Designing a minibinder against an importin N-terminal domain-containing protein

The target is an importin N-terminal domain-containing protein, with the sequence: MAAVLLRRLLSSSFEEVYPSLAIDMQTAIKTELLAGIQSEGSSNIRKKVCDIAAELARNLIDDDGNNQWPEILKFLFDSVNSQDVNLREAALHIFWNFPGIFGNQQQHYLEVIKRMLVQCMQDQENPQVSVLKG

The starting binder is: SEEERARREMLRMLRRMKRRLRRRMRRRSRKLSKRSIYKYELMDIFLDVSLEFAEKNPSAPKMALRFFKKFFKFFKRFMQRQ

In silico complex, binder last:
Amino acid sequence: MAAVLLRRLLSSSFEEVYPSLAIDMQTAIKTELLAGIQSEGSSNIRKKVCDIAAELARNLIDDDGNNQWPEILKFLFDSVNSQDVNLREAALHIFWNFPGIFGNQQQHYLEVIKRMLVQCMQDQENPQVSVLKG
Amino acid sequence: SEEERARREMLRMLRRMKRRLRRRMRRRSRKLSKRSIYKYELMDIFLDVSLEFAEKNPSAPKMALRFFKKFFKFFKRFMQRQ
Repeated sequence: MAAVLLRRLLSSSFEEVYPSLAIDMQTAIKTELLAGIQSEGSSNIRKKVCDIAAELARNLIDDDGNNQWPEILKFLFDSVNSQDVNLREAALHIFWNFPGIFGNQQQHYLEVIKRMLVQCMQDQENPQVSVLKG
Repeated sequence: SEEERARREMLRMLRRMKRRLRRRMRRRSRKLSKRSIYKYELMDIFLDVSLEFAEKNPSAPKMALRFFKKFFKFFKRFMQRQ
């Protein structure tokens, strides 16, 4: 279900479609995006899932800077500290796509943000580093 | 050396940008919404990290400068969105 819905979101106007979904479907999408990042073996597909997750998170920060998807913040914290290189790369990919993802909680997550920024600057295998060559 | 020169240029640029950011925050402090404040805070954090990175990595100033320039352009668009 979530994988099929994910592909449809890639092919349509995400900002119009997601808010019109029932709340339980919105919750399922959030859960399945994070689970999909963790279980996906293909680097290219995992990056696309990360891009979708970042775009959803961008739409879930309200005018006061509250992130309405706190689970993604915990996911970033856990993933950047993970022994799994794929999860560390996923965390950096999401952060690079949307650096403001922590909203008004940036001081609480300051050490994680600093670590991700330093890793982005140092990681020559990170796609963001490759793009900076140009 | 050329690496030392590039490093000094990057440090000067980053310090200048941080001063400009701080002056902008002071001028607009009474007009900033909560949403605008955290975006300025993020840029301040980014500049601090970039300064520290440049100070600690004398052999990679050109790459860090290109990374910063691309990130700043992207972040500038992010700051301009409503």

Every structure and every change in binding described here is inferred by computation, not observed in an experiment.

The first variant is Ile45→Tyr, in the binder's second helix, where the isoleucine rests against the target's Leu110. What does it do to predicted affinity? It lowers it sharply, and the model can no longer place the binder reliably. A tyrosine ring may simply be too big for this spot. The starting design remains the reference, meaning the best design so far.

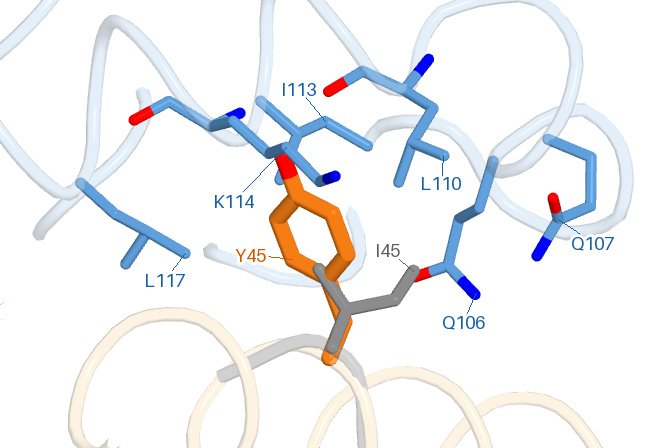
Ile45→Tyr overlaid on the reference pose near the target's Leu110 and Lys114, with the old side chain gray, the new one orange and target residues blue. Throughout, dashed lines are the polar contacts of just the one model drawn; only those that persist from model to model count as bonds in the text.

Next comes Phe53→Gln + Met63→Arg. Phe53, in the second helix, lies on the target's Met121, which Met63 in the third helix only grazes. Is predicted binding up, down or flat? Up, and both mutations are kept. Gln53 touches the target's Val118 as well as Met121, while Arg63 forms a salt bridge with its Glu125. Polar side chains may suit these edges of a greasy patch, though either mutation could be responsible.

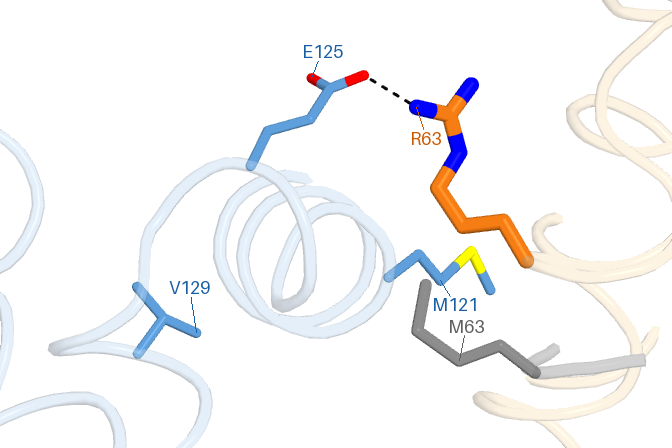
Met63→Arg with the target's Met121, Glu125 and Val129.

Tyr38 in the second helix lies against the target's loop residues Gly65, Gly103 and Asn104, with a backbone hydrogen bond to Gln106. Is Tyr38→Arg an upgrade? Yes, a predicted upgrade, and it joins the reference. Arginine keeps the Gly103 and Gln106 contacts and adds a hydrogen bond to the backbone of the target's Asp63. A long, positive side chain probably suits that acidic loop. Elsewhere, the binder's Phe46 gains the target's Trp96, and Arg63 loses its salt bridge.

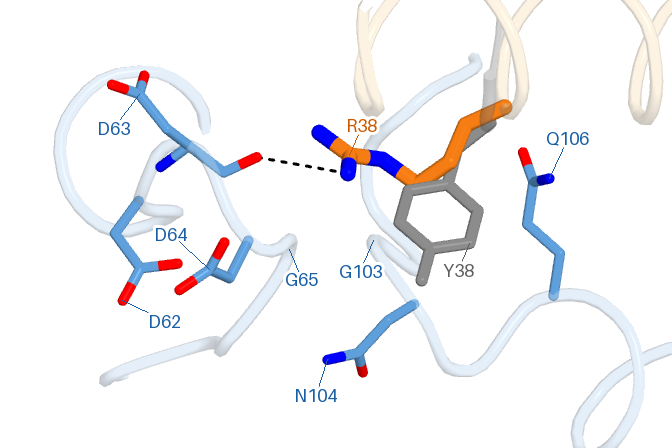
Tyr38→Arg with the target's Asp62, Asp63, Asp64, Gly103 and Gln106.

Ile45→Thr returns to the residue resting on the target's Leu110. How does this variant compare with the reference? It is predicted to bind worse and is dropped. Threonine still touches Leu110, and a few contacts even appear elsewhere. It is branched like isoleucine but shorter and partly polar, so it probably covers the leucine less well.

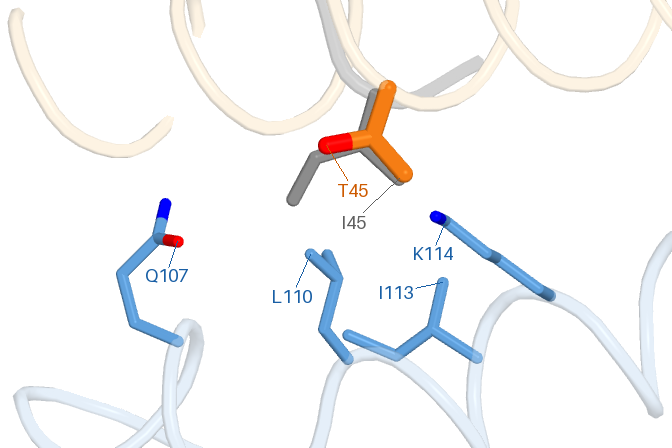
Ile45→Thr with the target's Leu110, Ile113 and Lys114.

Phe67 in the third helix sits against the target's Trp96, Cys120 and Met121. What is the consequence of Phe67→Ser? Predicted binding is essentially unaltered, so the reference stands. Serine hydrogen-bonds to the Met121 backbone, and the binder shifts, bringing its Phe71 onto Cys120 and Met121 and its Glu52 into a salt bridge with the target's Lys114. These contacts may make up for the missing ring.

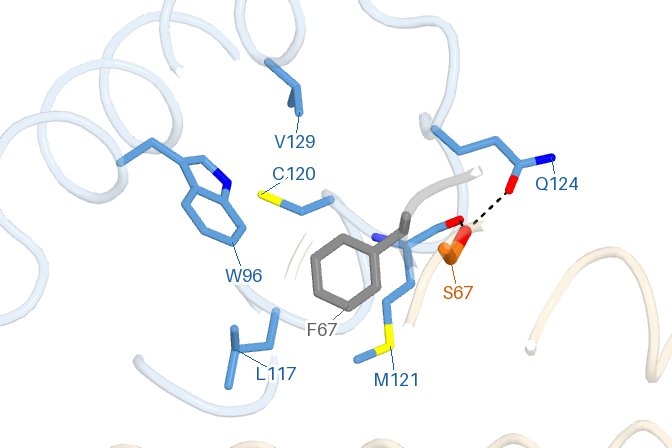
Phe67→Ser with the target's Trp96, Cys120 and Met121.

Ile45→His + Phe46→Gly changes neighbors in the second helix, one touching the target's Leu110 and the other its Trp96 and Leu117. What happens to binding? It likely falls a long way, and no dependable pose emerges. Histidine puts a polar ring beside a leucine, while glycine removes a large hydrophobic side chain and tends to loosen helices. Either could do the damage, and neither is kept.

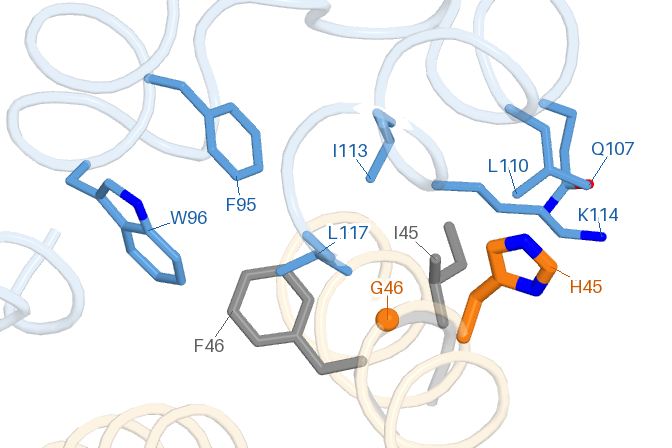
Ile45→His + Phe46→Gly overlaid on the reference pose near the target's Trp96, Leu110 and Leu117.

In the third helix, Ala60 has no lasting contact with the target, and Phe74 leans on the target's Leu132. What does Ala60→Leu + Phe74→Val do to predicted affinity? It raises it, giving a new reference. Neither new residue holds a steady contact, but the binder's Arg63 now makes a salt bridge with the target's Glu89 and a hydrogen bond to the backbone of its Cys120. The benefit may be indirect, through how the helix settles.

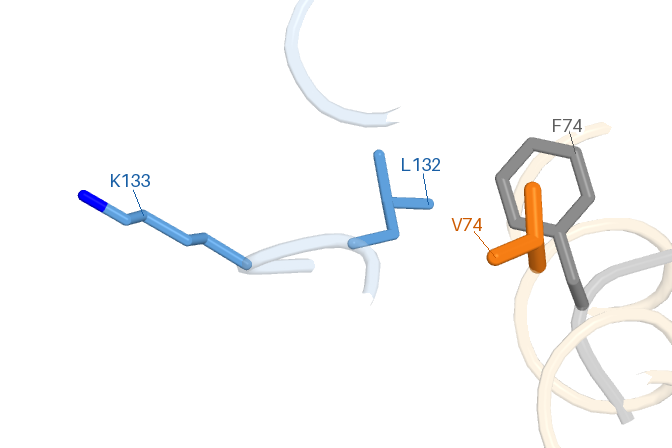
Phe74→Val with the target's Leu132 and Lys133.

Gln80→Asn shortens a side chain near the binder's C-terminus that has no regular partner on the target. Up, down or flat? The prediction is down, so glutamine stays. Asn80 also stays clear of the target, and Arg63 loses its hold on the target's Glu89 and Cys120. Asparagine is less comfortable in a helix, but the local contacts do not explain the result.

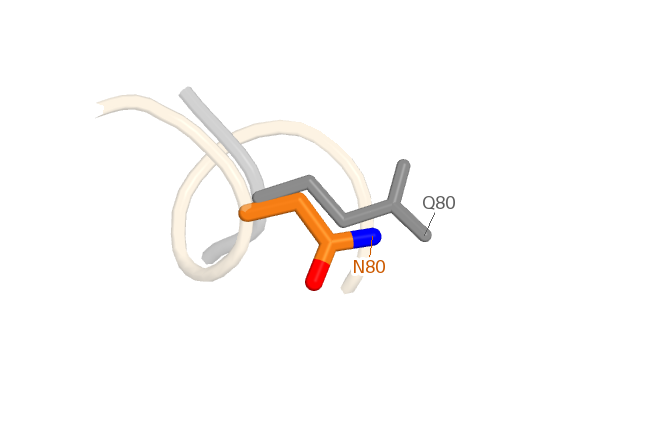
Gln80→Asn, with no target residue close enough to draw.

Arg38 bonds to the backbone of the target's Asp63, while Glu41, a turn along the helix, brushes the target's Gln106 and Gln107. Is Arg38→Tyr + Glu41→Asp an upgrade? No, it is a steep predicted downgrade and is discarded. Asp41 hydrogen-bonds to both glutamines, but Tyr38 lies on the target's Gly65, Gly100 and Gly103 without the Asp63 bond. That fits the earlier preference for arginine, although aspartate may contribute to the loss.

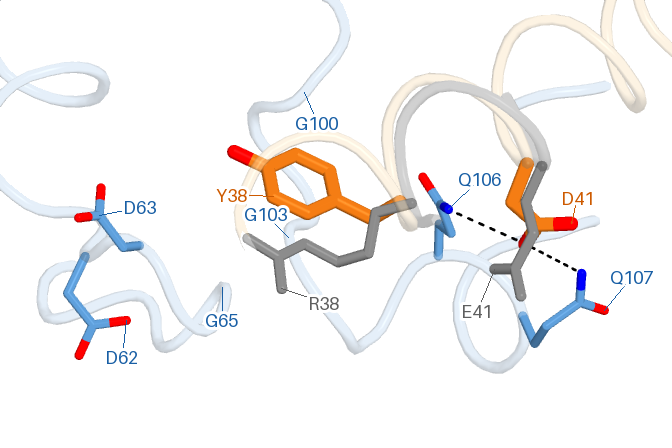
Arg38→Tyr + Glu41→Asp with the target's Asp63, Gly103, Gln106 and Gln107.

Arg38→Asn + Glu41→Tyr alters the same pair, which face the target's acidic loop and its two glutamines. How does it compare with the reference? It is predicted to bind far worse, and is set aside. Asn38 keeps only the backbone hydrogen bond to the target's Gln106, and Tyr41 leans on that same residue. Asparagine is uncharged and probably too short to reach the loop, but its effect cannot be separated from the tyrosine's.

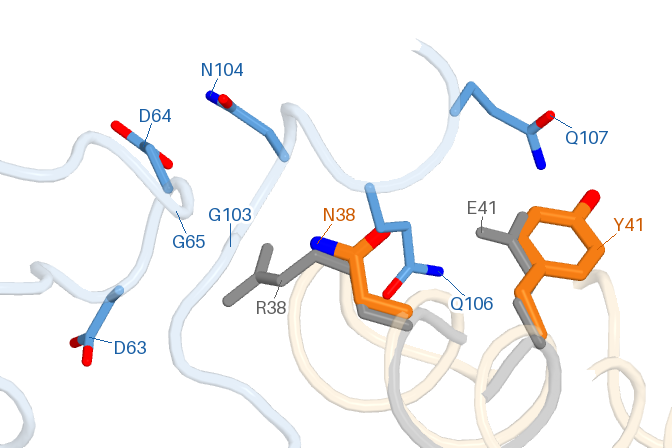
Arg38→Asn + Glu41→Tyr with the target's Asp63, Gly103, Gln106 and Gln107.

Phe46 now nestles among the target's Phe95, Trp96, Pro99 and Leu117, and Ala64 in the third helix touches the target's Met121 and shares a backbone hydrogen bond with it. What follows from Phe46→His + Ala64→Asp? Greatly reduced predicted binding, so neither is adopted. The binder docks differently, with His46 on Leu117 and Met121 and Asp64 paired with the target's Lys114. Both mutations put polar groups against hydrophobic surface, which plausibly displaces the binder.

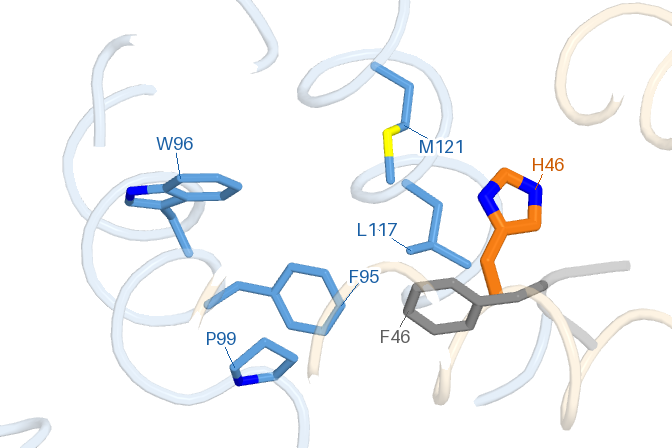
Phe46→His with the target's Phe95, Trp96, Pro99, Leu117 and Met121.

Arg35 in the second helix forms a salt bridge with the target's Asp63, and Gln53 touches its Val118 and Met121. What happens to binding with Arg35→Trp + Gln53→Glu? It likely drops steeply, leaving the reference unchanged. Trp35 gives up the salt bridge and touches the target's Gly134, while Glu53 keeps the glutamine's partners. Losing a charge pair and putting a charge beside greasy residues could both be costly.

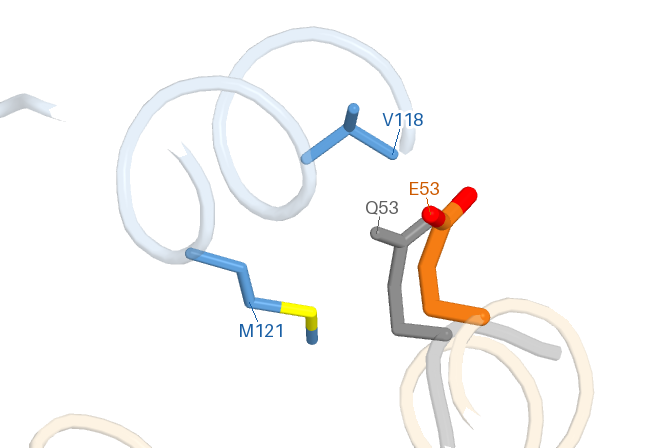
Gln53→Glu with the target's Val118 and Met121.

Phe67→Ser comes up again, now in a binder carrying Leu60 and Val74, where the ring touches the target's Trp96, Leu117, Cys120 and Met121. What does it do to predicted affinity this time? It lowers it greatly, and phenylalanine stays. Serine again bonds to the Met121 backbone and the pose again shifts, but the binder's Phe46 loses the target's Phe95, and Arg63 loses its salt bridge. The rearrangement seems to compensate less well here: a mutation tolerated in one background can be costly in another.

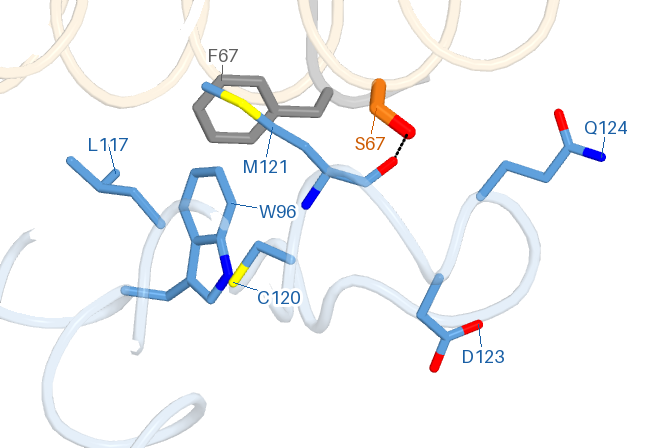
Phe67→Ser with the target's Trp96, Leu117, Cys120 and Met121.

In the third helix, Pro61 skims the target's Met121 and Asp123, and Phe68 rests on Met121. Is binding up, down or flat after Pro61→Val + Phe68→Trp? Flat, by prediction, so the reference is retained. Val61 has no steady contact, and Trp68 only grazes Met121. The binder shifts and brings its Leu60 onto that methionine, perhaps offsetting what is lost.

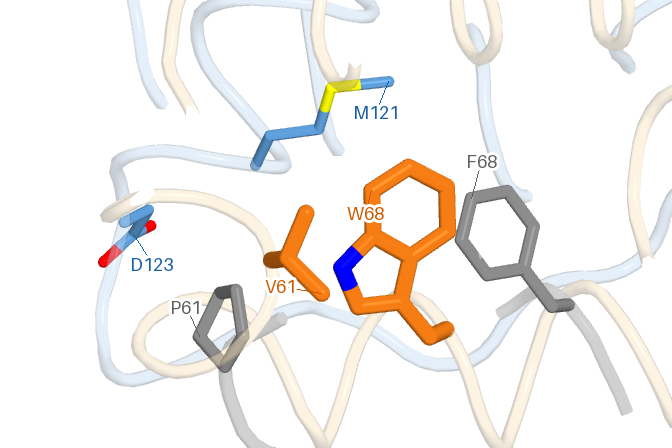
Pro61→Val + Phe68→Trp with the target's Met121 and Asp123.

Arg63 pairs with the target's Glu89 and lies along its Cys120, Met121 and Gln122, while Lys70, further along the third helix, has no consistent partner. Is Arg63→Asn + Lys70→Tyr an upgrade? No, it is a predicted downgrade and goes no further. Asn63 hydrogen-bonds to the backbone of the target's Gln122, and Tyr70 to that of its Val129. These bonds may not repay the removal of two positive charges facing a rather acidic target.

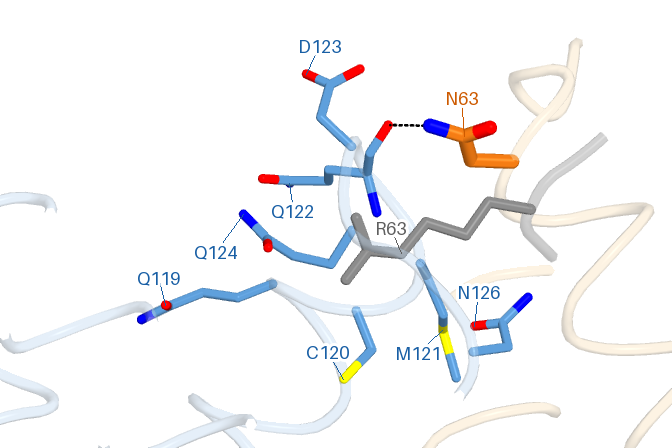
Arg63→Asn with the target's Cys120, Met121, Gln122 and Asp123.

Leu65→Ala + Phe67→Tyr changes one third-helix residue with no stable target contact and another that touches the target's Trp96, Leu117, Cys120 and Met121. How does it compare with the reference? It is predicted to bind better, and both mutations are carried forward. Ala65 stays off the target, Tyr67 keeps all of those partners except Leu117, and the binder's Leu60 settles onto Met121. Preserving a ring while covering the methionine may help, though neither mutation is tested alone. Arg63 loses its Glu89 salt bridge, which therefore seems dispensable.

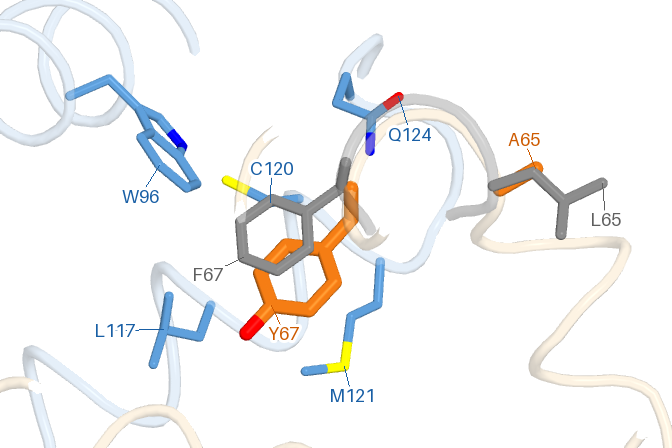
Leu65→Ala + Phe67→Tyr with the target's Trp96, Leu117, Cys120 and Met121.

Arg38 now bonds to the backbones of the target's Asp63 and Asp64, and Val49 in the second helix sits against the target's Lys114 and Leu117. What is the consequence of Arg38→Tyr + Val49→Tyr? Predicted binding is much reduced, and the variant is rejected. Tyr38 loses both bonds to the acidic loop. Tyr49 spreads onto the target's Val118 and Met121, while the binder's Gln53 and Leu60 lose their respective contacts there. Crowding may add to the cost of removing the arginine.

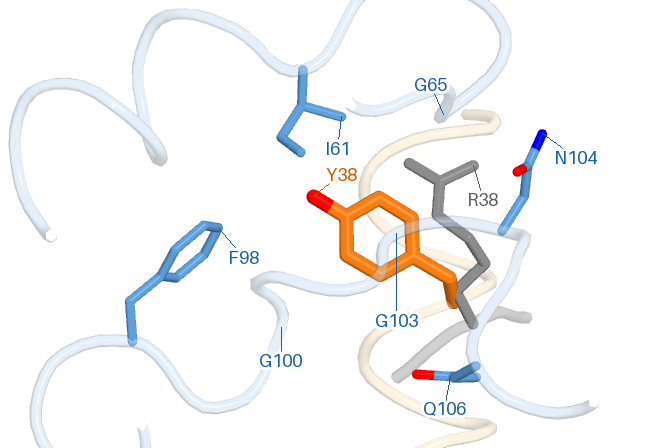
Arg38→Tyr with the target's Gly100, Gly103, Asn104 and Gln106.

The best design carries Tyr38→Arg + Phe53→Gln + Ala60→Leu + Met63→Arg + Leu65→Ala + Phe67→Tyr + Phe74→Val. It is predicted to bind far better than the start, with a confidently modelled interface.

Its sequence is: SEEERARREMLRMLRRMKRRLRRRMRRRSRKLSKRSIRKYELMDIFLDVSLEQAEKNPSLPKRAARYFKKFFKVFKRFMQRQ

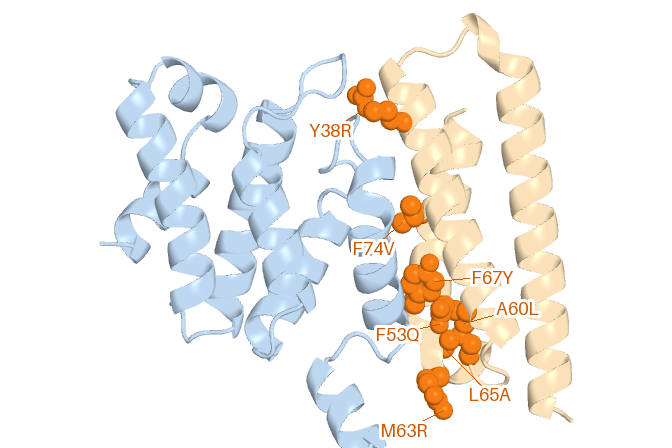
The final complex, with the target pale blue, the binder pale orange and side chains that differ from the start as orange spheres.

The predictions favor a binder with a hydrophobic center and a positively charged end. At the center, they favor isoleucine at binder position 45 against the target's Leu110, where both a bulkier and a smaller, more polar residue fare worse. The best design also keeps Phe46 against the target's Phe95, Trp96 and Leu117, and a compact Val49 beside its Lys114 and Leu117, though these were only changed in pairs. An aromatic ring at position 67 covers the target's Trp96, Cys120 and Met121, with the binder's Gln53, Leu60 and Ala64 gathered around that methionine.

At the charged end, arginine at position 38 is the best-supported gain, reaching the target's Asp63 and Asp64. The binder's Lys34 and Arg35 add salt bridges to that loop, and Glu41 hydrogen-bonds to the target's Gln106 and Gln107. The predictions argue against removing positive charge near the loop, putting polar residues or glycine in the hydrophobic center, and crowding the second helix with large rings at positions 45 or 49.